# A nanobody against an XRE family transcriptional regulator

The surface this nanobody covered, on an XRE family transcriptional regulator from Bacteroidales, consisted of a short loop and the helices around it. Charged side chains lay there alongside exposed aromatic rings. Every structure and binding effect described here was computed, and none was measured.

Target sequence: MEHIGQVIKQELERQERTVVWLARKLSCDRSNIYRIFQKESIDTNLLVRISVILQYDFFAGFSDSIRLQLHQQK

Starting nanobody: QVQLQESGGGLVQPGGSLRLSCAASGFTISDYTMSWVRQAPEKGLEWVSTIDIYPGYIYYKDSVKGRFTVSRDNAKNTLYLQMNSLKPEDAAQYYCARLRDDEGYSYLAAIDLRGQGTQVTVSS

Residues are numbered sequentially along each chain, without an antibody numbering scheme. The nanobody's CDR2 lay against target Lys9, Glu13, Tyr34 and Phe37, while CDR3 followed the target loop of Glu16, Arg17 and Thr18 and reached Trp21, Arg24 and Arg30. Each mutant was compared with its parent, the best design up to that point.

## Around target Arg30 and the loop

The first mutant had isoleucine in place of Thr33, a CDR1 residue that only grazed target Arg30. Predicted affinity fell. Isoleucine made the same marginal contact, so the contacts did not explain the loss.

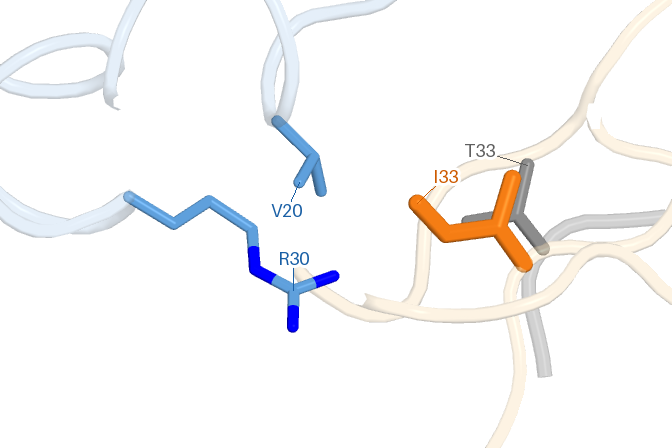
Isoleucine (orange) in place of Thr33 (gray), with target Val20 and Arg30 (blue). Throughout, dashed lines are the polar contacts of just the one model drawn; only those that persist from model to model count as bonds in the text.

Leucine was put in place of Tyr107, which lay against all three target loop residues and hydrogen-bonded to the backbones of Glu16 and Arg17. The calculation strongly disfavored it. No reliable binding mode emerged, perhaps because a branched side chain could not cover the loop as a broad ring did.

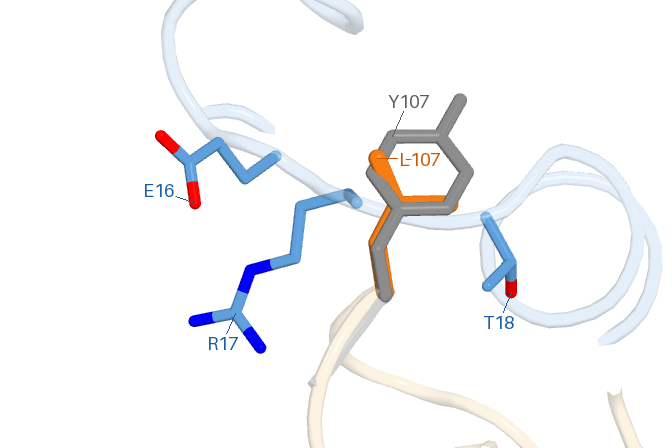
Leucine in place of Tyr107, with target Glu16, Arg17 and Thr18.

In CDR2, tryptophan in place of Ile53 enlarged a side chain resting on target Arg30. Predicted affinity was essentially unchanged. Tryptophan leaned on the same arginine and found no new partner, and the parent kept isoleucine.

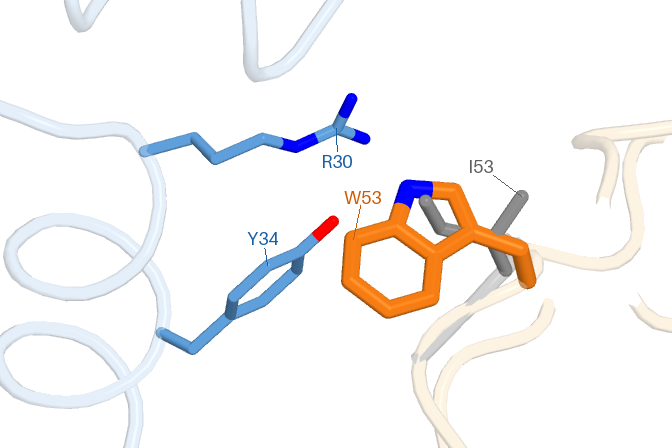
Tryptophan in place of Ile53, with target Arg30 and Tyr34.

Alanine in place of Ser106 removed a hydroxyl from a residue that only skimmed the target loop. This was predicted to weaken binding greatly. The complex could not be modelled with confidence. Serine's sparse contacts did not account for that, though its hydroxyl may have helped shape CDR3.

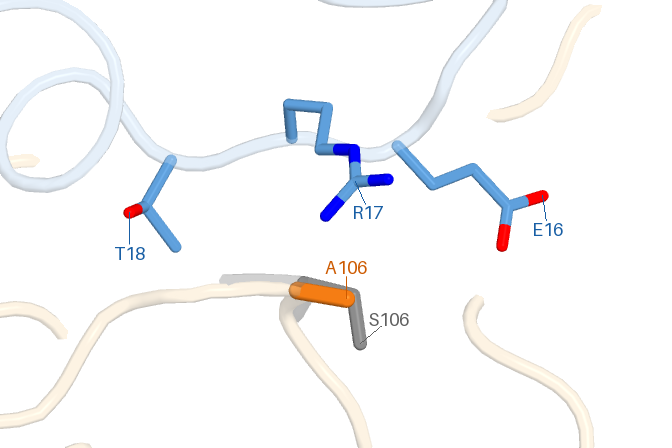
Alanine in place of Ser106, with target Glu16, Arg17 and Thr18.

## The helix bearing target Lys9 and Glu13

One mutant combined aspartate in place of Thr33, near target Arg30, with lysine in place of Tyr59, whose ring lay against target Lys9 and Glu13. Predicted affinity fell steeply. The nanobody's placement became uncertain. Trading a ring for a positive charge beside Lys9 may have hurt, but either substitution could have been responsible.

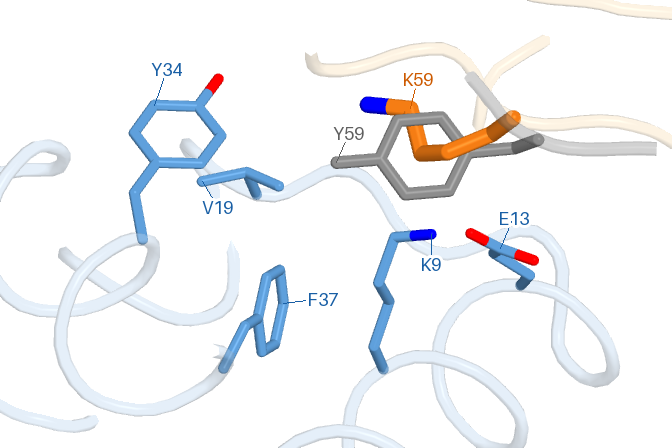
Lysine in place of Tyr59, with target Lys9, Glu13, Tyr34 and Phe37.

Glutamine in place of Tyr59 came with asparagine in place of Gly104, whose backbone hydrogen-bonded to target Thr18. The predicted effect was negative. Asn104 kept that bond and binder Glu103 gained contact with target Arg24, but Gln59 retained only Glu13 as a partner. Lost packing against Lys9 and lost glycine flexibility were both plausible causes.

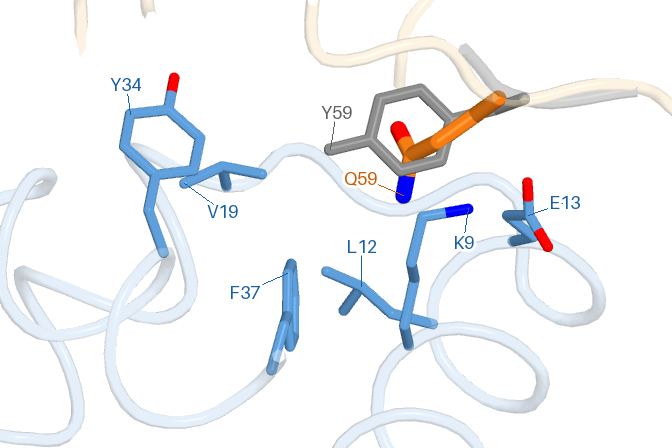
Glutamine in place of Tyr59, with target Lys9, Glu13, Tyr34 and Phe37.

## CDR3 along the target loop

Histidine in place of Tyr107 changed the ring lying across target Glu16, Arg17 and Thr18. Binding was predicted to weaken sharply. As with leucine, no dependable pose was found, suggesting that a small, polar ring was a poor substitute.

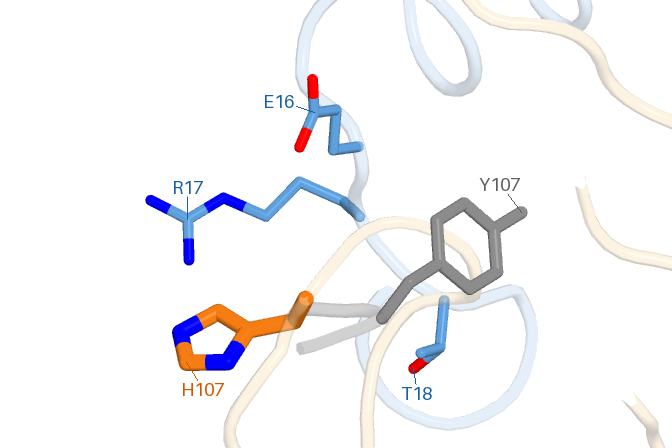
Histidine in place of Tyr107, laid onto the parent's pose, with target Glu16, Arg17 and Thr18.

Next came glutamate in place of Tyr105, which touched target Trp21 and made a backbone hydrogen bond to Arg17. Predicted affinity rose, and this mutant became the parent. Glu105 stayed against Trp21 and formed a backbone-to-backbone hydrogen bond with target Thr18. Its negative charge probably also suited the neighboring Arg17.

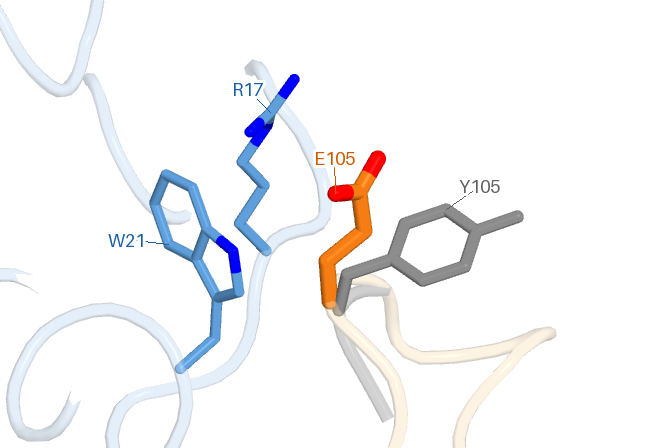
Glutamate in place of Tyr105, with target Arg17 and Trp21.

Arginine was then tried in place of Tyr107, which still spanned the target loop. The predicted effect was strongly negative. The model gave no trustworthy arrangement, and a flexible cation may have fitted poorly beside target Arg17.

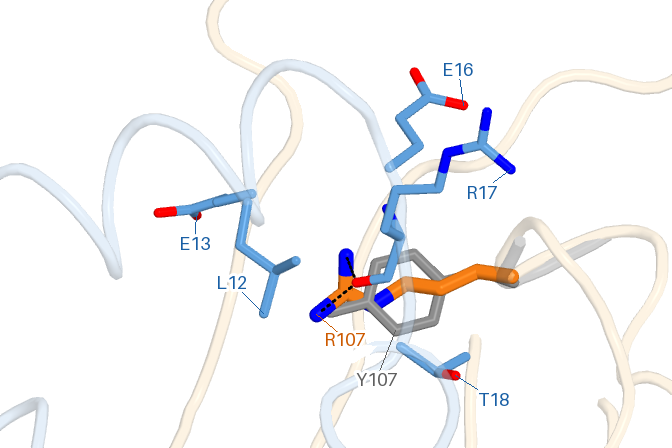
Arginine in place of Tyr107, with target Glu13, Glu16, Arg17 and Thr18.

Tyrosine in place of Asp102, then in faint contact with target Arg24, was paired with glutamine in place of Glu105, the partner of target Thr18 and Trp21. The pair was heavily disfavored by the calculation. Tyr102 merely brushed target Val20, while Gln105 kept both contacts and hydrogen-bonded to Arg17. Removing two negative charges near target arginines may have been the cost, though their effects could not be separated.

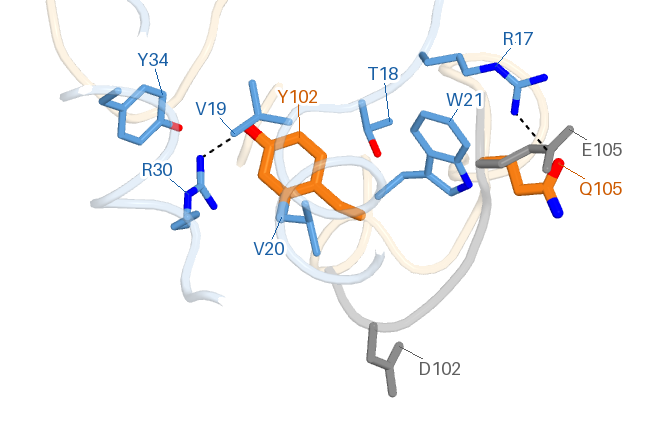
Glutamine in place of Glu105 and tyrosine in place of Asp102, with target Arg17, Thr18, Val20 and Trp21.

## Across CDR2 and CDR3

Glutamate in place of Ile58 accompanied threonine in place of Ser106. Both old residues made only glancing contacts, Ile58 with target Lys9 and Glu13, and Ser106 with the target loop. The calculation favored this mutant, and both substitutions were carried forward. Thr106 pressed against target Glu16, Glu58 remained peripheral, and binder Ile53 lost its contact with target Arg30. Threonine's added methyl beside a retained hydroxyl may have helped, as may an acid near Lys9.

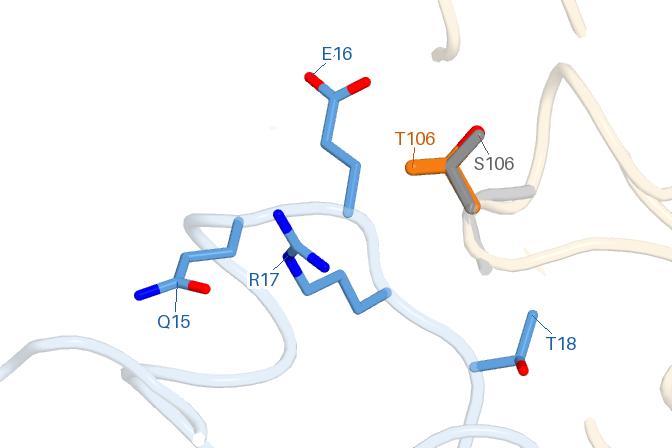
Threonine in place of Ser106, with target Gln15, Glu16, Arg17 and Thr18.

Another mutant had threonine in place of Leu99, which lacked any consistent target contact, and phenylalanine in place of Glu105, which by now formed a salt bridge with target Arg17. Predicted affinity fell a long way. No convincing complex resulted. Losing the salt bridge was a likely contributor, although Leu99 may also have supported CDR3 from within.

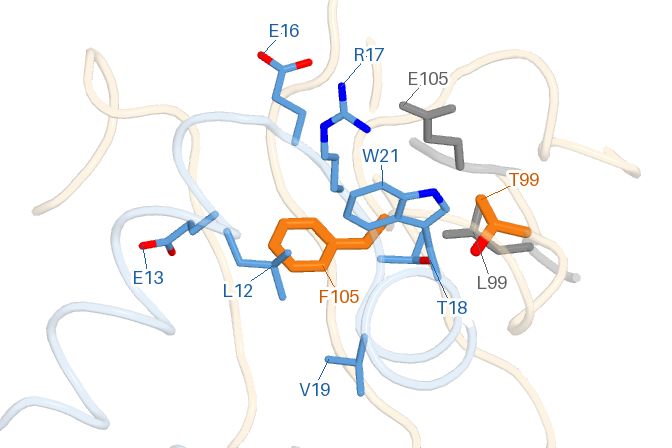
Phenylalanine in place of Glu105 and threonine in place of Leu99, laid onto the parent's pose, with target Glu16, Arg17, Thr18 and Trp21.

Glycine in place of Glu103, which had no lasting target contact, was combined with phenylalanine in place of Tyr107, the ring over the target loop. Together they were predicted to strengthen binding, giving a new parent. Phe107 preserved the loop packing and the backbone bond to target Glu16. Gly103 lightly touched target Val20, Trp21 and Arg24, and binder Thr106 eased away from Glu16. The tyrosine hydroxyl thus appeared dispensable, but the gain could not be assigned to either substitution alone.

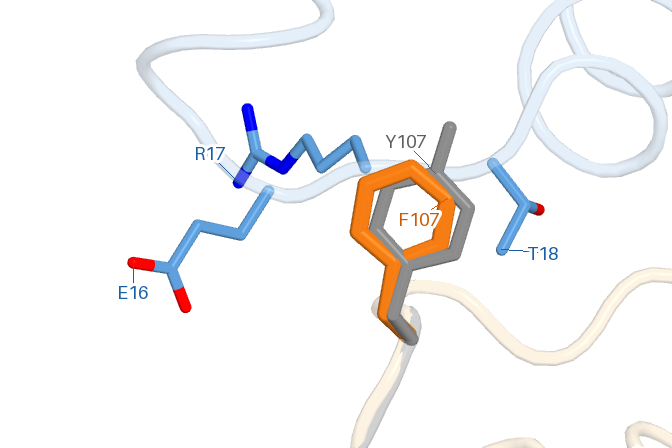
Phenylalanine in place of Tyr107, with target Glu16, Arg17 and Thr18.

## Facing target Lys9 and Arg17

Isoleucine in place of Glu58 and tyrosine in place of Glu105 restored two starting residues. Glu58 had made a backbone hydrogen bond to target Lys9, and Glu105 the salt bridge to Arg17. The predicted effect was large and negative. Ile58 kept the backbone bond, Tyr105 held target Thr18 and Trp21, and binder Tyr57 gained a hydrogen bond to the backbone of target Tyr34. The salt bridge was gone, however, pointing to lost charge attraction.

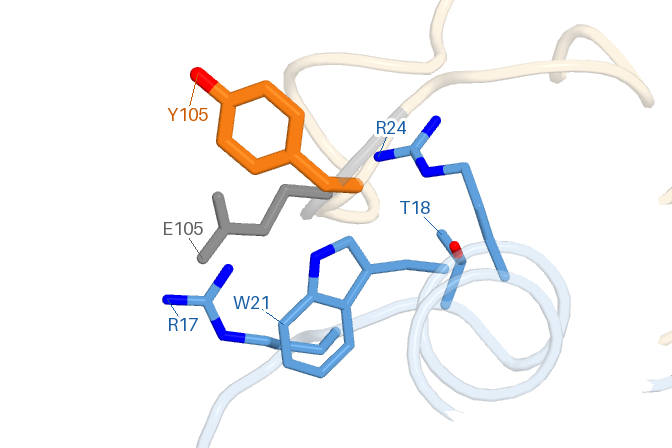
Tyrosine in place of Glu105, with target Arg17, Thr18, Trp21 and Arg24.

Isoleucine in place of Tyr59, the ring against target Lys9 and Glu13, came with lysine in place of Ala110, at the fringe of target Thr18. The calculation strongly disfavored the combination. The binding mode was left unresolved, and either the missing ring or the bulky new cation could have been the cause.

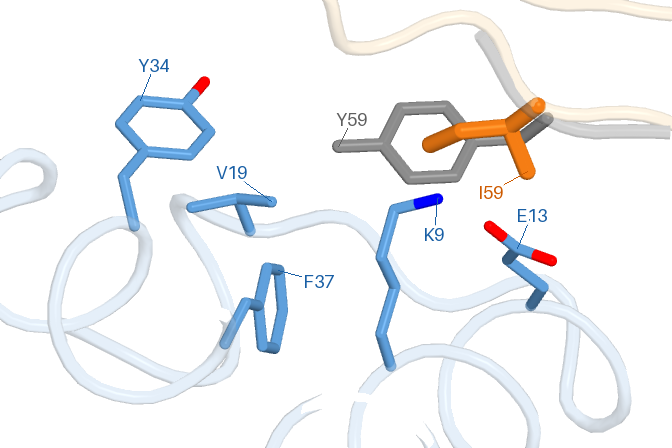
Isoleucine in place of Tyr59, with target Lys9, Glu13, Tyr34 and Phe37.

Tyrosine in place of Glu105 was also tested alone, changing the residue that engaged target Arg17, Thr18 and Trp21. Predicted affinity fell. Tyr105 only skimmed those residues, although binder Thr106 regained contact with target Glu16. This supported a role for the salt bridge. The drop was smaller than when Ile58 was restored too, suggesting that Glu58 also contributed.

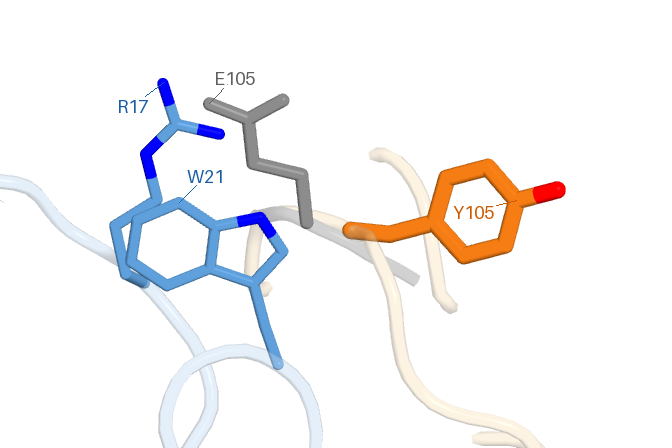
Tyrosine in place of Glu105, with target Arg17 and Trp21.

## The whole interface

The best design carried Glu58, Gly103, Glu105, Thr106 and Phe107. Its predicted affinity was far above that of the starting nanobody, and its interface was modelled with confidence.

Final nanobody: QVQLQESGGGLVQPGGSLRLSCAASGFTISDYTMSWVRQAPEKGLEWVSTIDIYPGYEYYKDSVKGRFTVSRDNAKNTLYLQMNSLKPEDAAQYYCARLRDDGGETFLAAIDLRGQGTQVTVSS

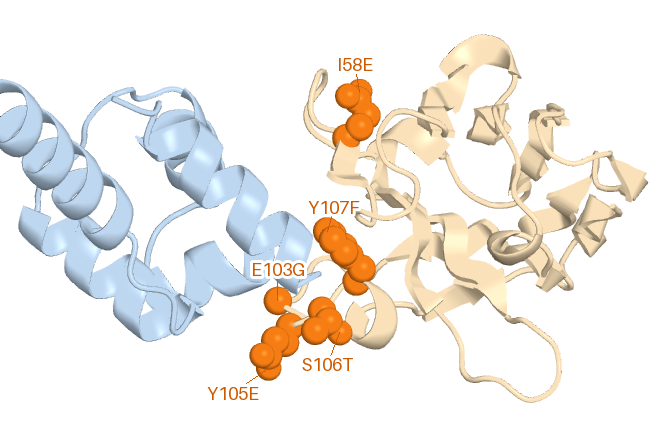
The final complex, with the target pale blue, the nanobody pale orange and side chains that differ from the start as orange spheres.

Along the target loop, the predictions favored a CDR3 that hydrogen-bonded through its backbone at positions 104, 105 and 107. They preferred glutamate at 105, facing target Arg17, and a six-membered aromatic ring at 107. Serine or threonine suited 106.

On the helices, binder Asp52, Tyr54 and Tyr57 gathered around target Tyr34, and binder Asp101 paired with target Arg30. Framework Lys61 and Lys65 formed salt bridges with target Glu16 and Glu13. None of these positions was varied. Near target Lys9, the calculations appeared to favor glutamate at 58 and tyrosine at 59, though both were changed only alongside other positions.

The substitutions to avoid, by these predictions, were leucine, histidine or arginine at 107, alanine at 106, isoleucine at 33, and those that removed the negative charge at 105.